# Side-chain substitutions in a minibinder against DAD4

An exposed helix offers a binder little to grip. Its nonpolar side chains form a long, shallow surface interspersed with polar and charged groups, so a partner must bury the former while accommodating the latter. The target here is such a helix, in the DASH complex subunit DAD4 from Kickxellaceae, and the binder has 92 residues. All structures and binding effects below come from computation rather than measurement.

Target sequence: MRNPYDEQQTQILARITNNVVKLNETLLELNQKIEDINEMNSDLVAFSNIWNHYQRNANLYLASTNSLEPAKASKQQQQQHQRQQRQR

Starting binder: NNMSLPEAKGEMKGILDRIVTILSPIISDMEEVLSMLDPEEVKGLVQQAKDLRAEVDKADKEEDLNKAAAALTSISAKVQALVPKVVAAVNS

Predicted complex (target, then binder):
Amino acid sequence: MRNPYDEQQTQILARITNNVVKLNETLLELNQKIEDINEMNSDLVAFSNIWNHYQRNANLYLASTNSLEPAKASKQQQQQHQRQQRQR
Amino acid sequence: NNMSLPEAKGEMKGILDRIVTILSPIISDMEEVLSMLDPEEVKGLVQQAKDLRAEVDKADKEEDLNKAAAALTSISAKVQALVPKVVAAVNS
């Protein structure tokens, strides 16, 4: 039989082991996030700045034409079918 | 992935905060078991994570963030290497 001091040390060591296992499980999730950050930092941040500039200009153009995508897409499909029929 | 500079800083600080939060109680428990485990490596990693968090908070340029992301990768690898070391030490 162990004395109470040895049993307390065994319980503390078991708690350490359990917390390290939980750390390992959490690191699997964090490593995916870290990999995403590393893949994006130099190249994707530069592309994001270019893309944001392009999107801003495109949004200004769409706002000036007062366009909405769902209704516009439906009308464009109908116009394409009419054009195809006439070209026949 | 489309992560802006402020979003990447937030994600990095969140990851570093998570690492410190998980490691800190492990340090406290290791200090209670003085004859079996040495907390100094874990304390070192916590300090590195805190230092890097401060560097991320001060980052103003993509170059600074790229350097911080590389350092974050290094810290994560060191923390991951702790797992088998601590398990082996506890089981020995």

Each round alters the parent sequence, meaning the best binder so far. Substitutions are always in the binder, and DAD4 residues are identified as the target's.

## Round 1: Thr73Leu

Thr73Leu places a larger, nonpolar side chain in helix 3. The starting binder has no reliably predicted pose, so Thr73 has no assignable partners. The substitution is computed to be neutral, and the binding mode remains unresolved.

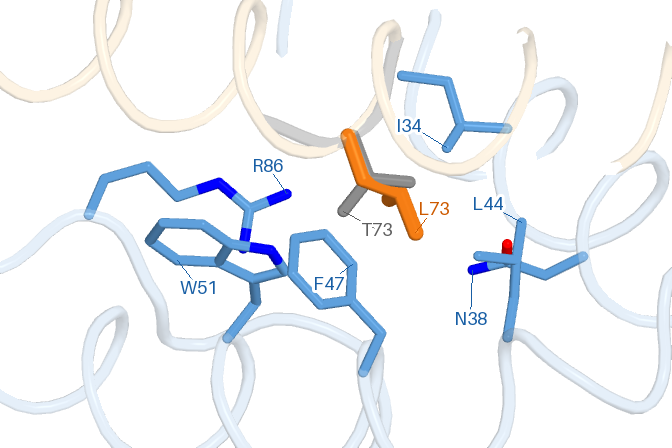
Thr73Leu near target Ile34, Asn38 and Leu44, with the old side chain gray, the new one orange and target residues blue. In every panel, a dashed line is a polar contact in that particular model; a bond that most other predictions lack is treated as absent in the text.

## Round 2: Asp29Tyr

Asp29Tyr exchanges a helix 1 carboxylate, whose partners are undefined, for an aromatic ring. The variant underperforms in silico. No dependable pose emerges to show whether lost charge or added bulk is responsible.

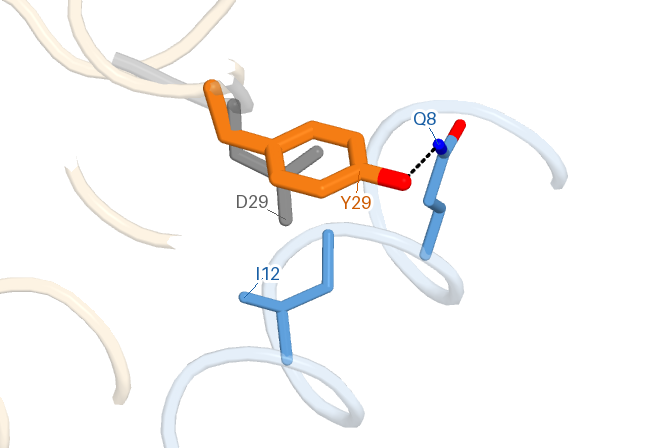
Asp29Tyr with target Gln8 and Ile12.

## Round 3: Ile22Val

Ile22Val shortens another helix 1 residue of unknown contacts by one carbon. This is computed to be unfavorable. Reduced nonpolar surface is a possible cause, although the pose stays uncertain.

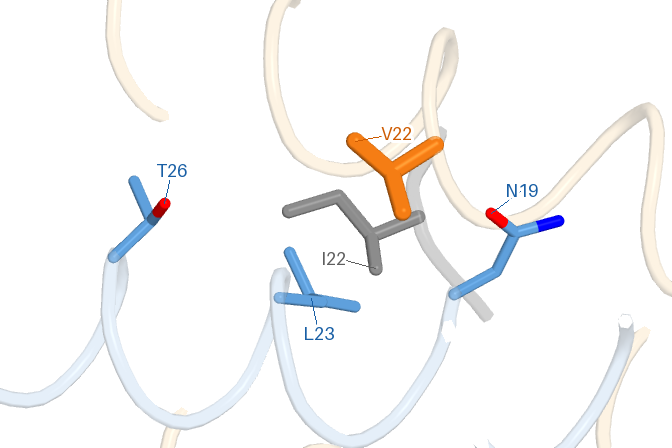
Ile22Val with target Asn19, Leu23 and Thr26.

## Round 4: Arg18Leu

Arg18Leu removes a positive charge from helix 1, again without established partners. In silico, the leucine underperforms, and no trustworthy interface is available to explain why.

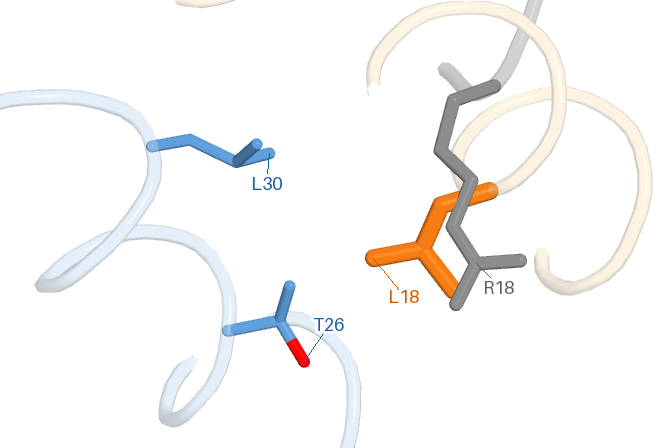
Arg18Leu with target Thr26 and Leu30.

## Round 5: Asp29Ser

Asp29Ser puts a small hydroxyl side chain in place of the still unplaced aspartate. The change is computed to be unfavorable, with the pose unresolved. Since both serine and tyrosine fall short, the lost charge is a likelier cause than size.

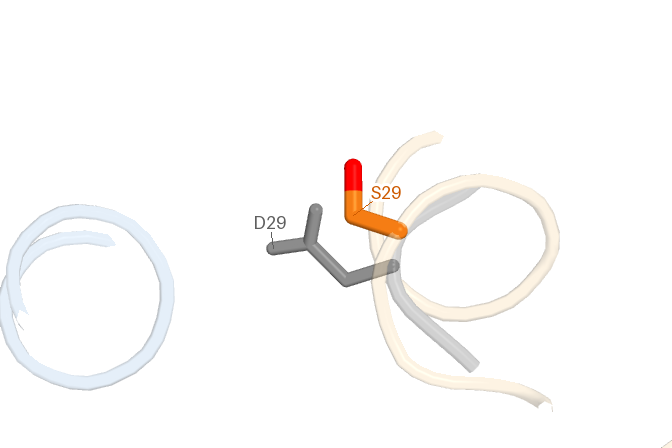
Asp29Ser, with no target residue close enough to draw.

## Round 6: Glu62Asp

Glu62Asp shortens an acidic loop residue with no defined target contacts. Computed performance is essentially unchanged, and the binder still lacks a credible placement. The starting design remains the parent sequence.

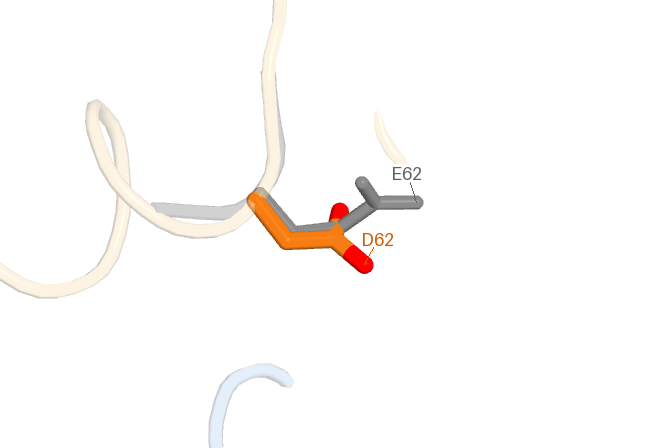
Glu62Asp, with no target residue within drawing range.

## Round 7: Lys9Leu + Ser24Arg

Lys9Leu + Ser24Arg removes one positive charge from helix 1 and adds another farther along; neither original residue has assignable contacts. The pair outperforms in silico and becomes the parent sequence. A pose can now be described, yet neither new residue touches the target consistently. The benefit may be indirect and cannot be credited to either substitution alone.

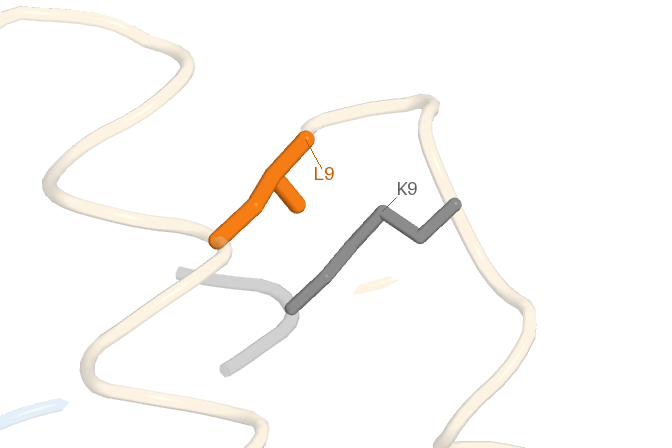
Lys9Leu, with no target residue near enough to show.

## Round 8: Ala8Lys + Asn66Gln

Ala8Lys + Asn66Gln alters a helix 1 alanine lying against target Met40 and a helix 3 asparagine hydrogen-bonded to target Asn41. The combination is computed to be strongly unfavorable, and the pose becomes unreliable. Lysine may suit the nonpolar contact poorly, or glutamine may misplace the amide.

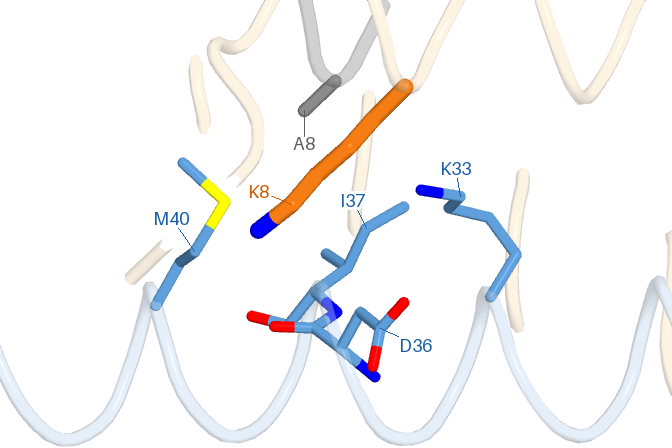
Ala8Lys with target Lys33, Asp36, Ile37 and Met40.

## Round 9: Leu5Phe + Leu23Lys

Leu5Phe + Leu23Lys replaces helix 1 leucines that only graze target Met40 and target Leu23, respectively. The variant underperforms by a wide margin in silico. No convincing pose survives. A bulky ring or a charge beside nonpolar surface could be responsible, as could disturbed packing within the binder.

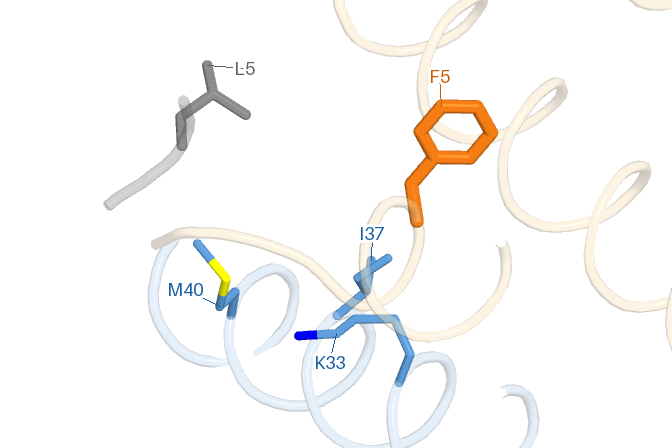
Leu5Phe with target Lys33, Ile37 and Met40.

## Round 10: Glu11Gln + Ser76Asn

Glu11Gln + Ser76Asn changes both helices 1 and 3. Glu11 rests against target Lys33 and forms a salt bridge with it, while Ser76 contacts target Leu30 and hydrogen-bonds to target Asn31. The computed effect is highly unfavorable, leaving no defined pose. Neutral glutamine cannot maintain the ion pair, but the asparagine may also contribute.

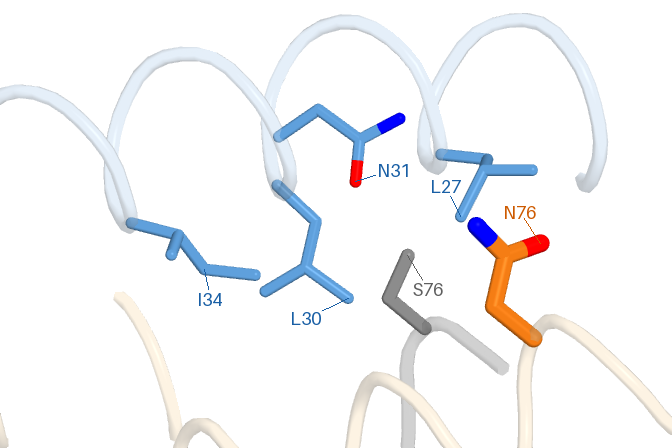
Ser76Asn with target Leu27, Leu30, Asn31 and Ile34.

## Round 11: Thr73Glu

Thr73Glu introduces a charge where threonine brushes target Ile34. In silico, the variant is on a par with the parent sequence, which is retained. In a different pose, Glu73 forms a salt bridge with target Arg15 and contacts target Asn19. A new ion pair need not help when it comes with another binding mode.

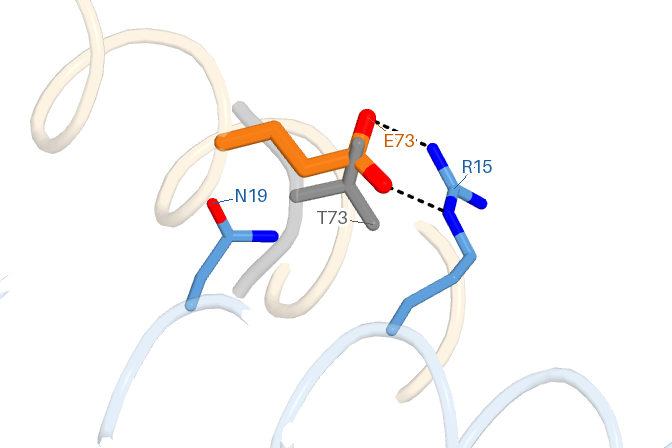
Thr73Glu with target Arg15 and Asn19.

## Round 12: Ser76Arg

Ser76Arg lengthens the side chain that meets target Leu30 and Asn31. It greatly outperforms in silico and is carried forward. Arg76 keeps the hydrogen bond to target Asn31 and packs against that residue and target Leu27, plausibly because arginine combines a long aliphatic stem with a polar tip.

The pose also shifts. Binder Leu5 and Ala8 reach target Ile37, and binder Met12 reaches target Leu30, while contacts with target Met40, Lys33 and Gln8 are lost from binder Ala8, Ile15 and Glu32, respectively. The gain may therefore be distributed along the interface.

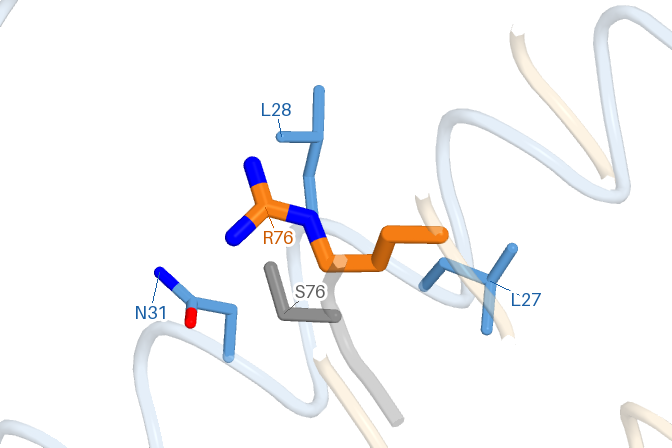
Ser76Arg with target Leu27, Leu28 and Asn31.

## Round 13: Glu11Arg

Glu11Arg reverses the charge of the residue paired with target Lys33. This is computed to be severely unfavorable, and the binder no longer adopts a dependable pose. Repulsion probably replaces attraction, in keeping with the earlier variant containing Gln11.

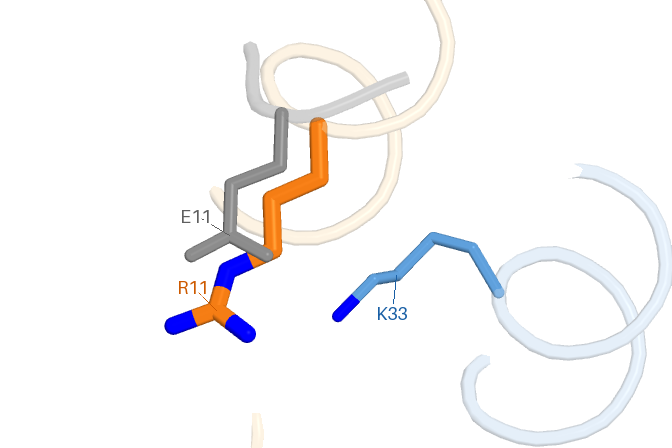
Glu11Arg with target Lys33.

## Round 14: Ile19Trp

Ile19Trp enlarges a helix 1 residue seated against target Leu23, Thr26 and Leu27. Tryptophan underperforms badly in silico. It retains those partners, adds target Leu30 and hydrogen-bonds to target Thr26, but binder Leu5, Leu72 and Ile75 lose their contacts with target Ile37, Asn31 and Leu27, respectively. The indole seems to prop the surfaces apart, gaining locally at a cost elsewhere.

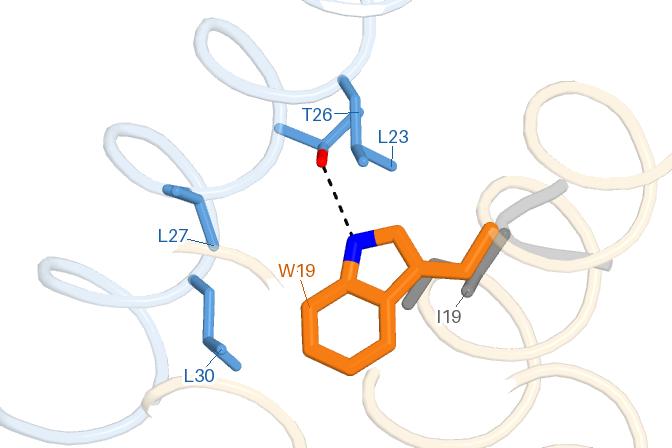
Ile19Trp with target Leu23, Thr26, Leu27 and Leu30.

## Round 15: Ala8Val + Ile15Val

Ala8Val + Ile15Val enlarges the residue touching target Ile37 and trims the one touching target Glu29 and Leu30. The exchange is computed to be unfavorable.

As the pose shifts, Val8 adds target Met40, Val15 adds target Lys33, and binder Ile19 and Ile26 gain leucine contacts. However, binder Met12 loses target Leu30 and Ile34, binder Leu5 loses target Ile37, and binder Glu11 approaches the like-charged target Asp36. These costs may outweigh the gains, though neither valine is tested alone.

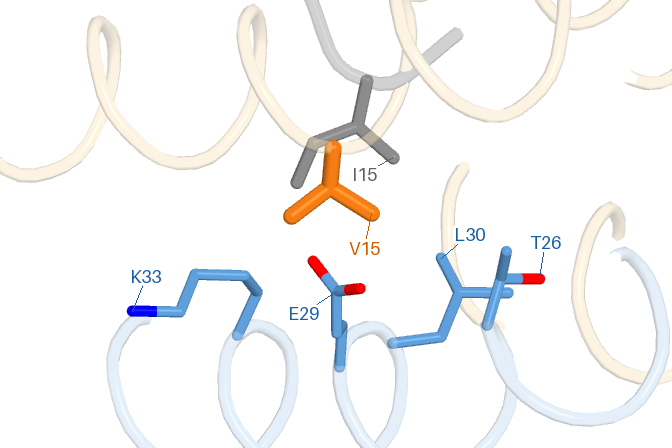
Ile15Val with target Thr26, Glu29, Leu30 and Lys33.

## Round 16: Pro25Ala

Pro25Ala replaces a proline within helix 1 that scarcely reaches target Asn19. The variant outperforms in silico and becomes the parent sequence. Ala25 is equally peripheral, but it restores a backbone hydrogen-bond donor and may let the helix settle more regularly.

In the shifted pose, binder Ala8, Leu9 and Ile15 gain target Met40, Ile37 and Lys33, respectively. Binder Leu5, Ile19 and Met30 give up target Ile37, Leu23 and Ile16, in that order.

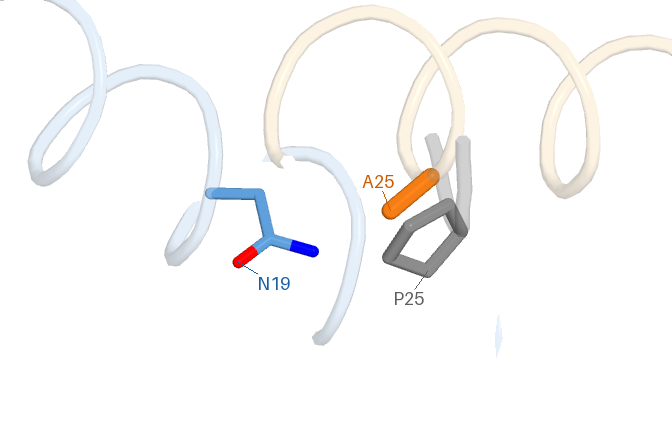
Pro25Ala with target Asn19.

## Round 17: Glu11Asp + Gln80Ser

Glu11Asp + Gln80Ser shortens the acid paired with target Lys33 and a helix 3 glutamine lying against target Val20. The pair is computed to make little difference and is not adopted. Asp11 preserves the salt bridge and packs against the lysine, whereas Ser80 has no persistent contact. Unless the effects cancel, charge matters more than length at position 11, and the Gln80 contact is dispensable.

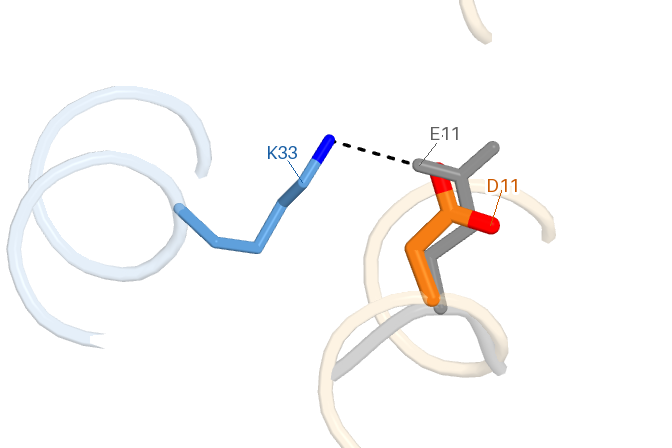
Glu11Asp with target Lys33.

## The resulting design

The best design carries Lys9Leu + Ser24Arg + Pro25Ala + Ser76Arg. It far outperforms the starting binder in silico and has a confidently predicted interface.

Final binder: NNMSLPEALGEMKGILDRIVTILRAIISDMEEVLSMLDPEEVKGLVQQAKDLRAEVDKADKEEDLNKAAAALTSIRAKVQALVPKVVAAVNS

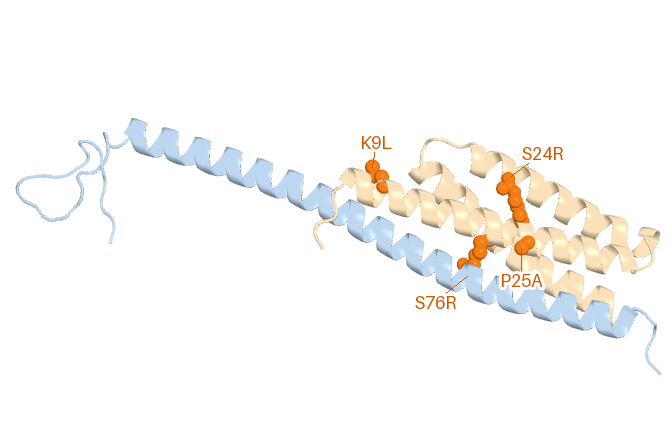
The final complex, with the target pale blue, the binder pale orange and side chains differing from the start as orange spheres.

## What the predictions favor against DAD4

The predictions favor a long nonpolar face on binder helix 1. Binder Leu5, Ala8, Leu9 and Met12 cover target Ile34, Ile37 and Met40. Binder Ile15, Leu16, Ile19, Ile22, Leu23 and Ile26 follow the stretch from target Lys33 back to Asn19, while binder Val33 and Met36 meet target Ile12 and its neighbors.

Complementary charges border this face. Position 11 favors an acid opposite target Lys33. Binder Arg18 pairs with target Glu29, and binder Asp29 and Glu32 with target Arg15, which may explain the early losses at positions 18 and 29.

On helix 3, position 76 favors arginine, which in the final model lies against target Leu23 and Leu27 and hydrogen-bonds to target Asn24. Binder Val83 and Val90 extend the packing to target Ile16 and Leu13.

The computed results argue against a positive charge at position 11, tryptophan at 19, shortening Ile22, removing the charges at 18 and 29, and keeping proline at 25. Lysine at 8 or 23 and phenylalanine at 5 are suspect but tested only in pairs. Added local contacts appear worthwhile only when packing along the rest of the helix holds up.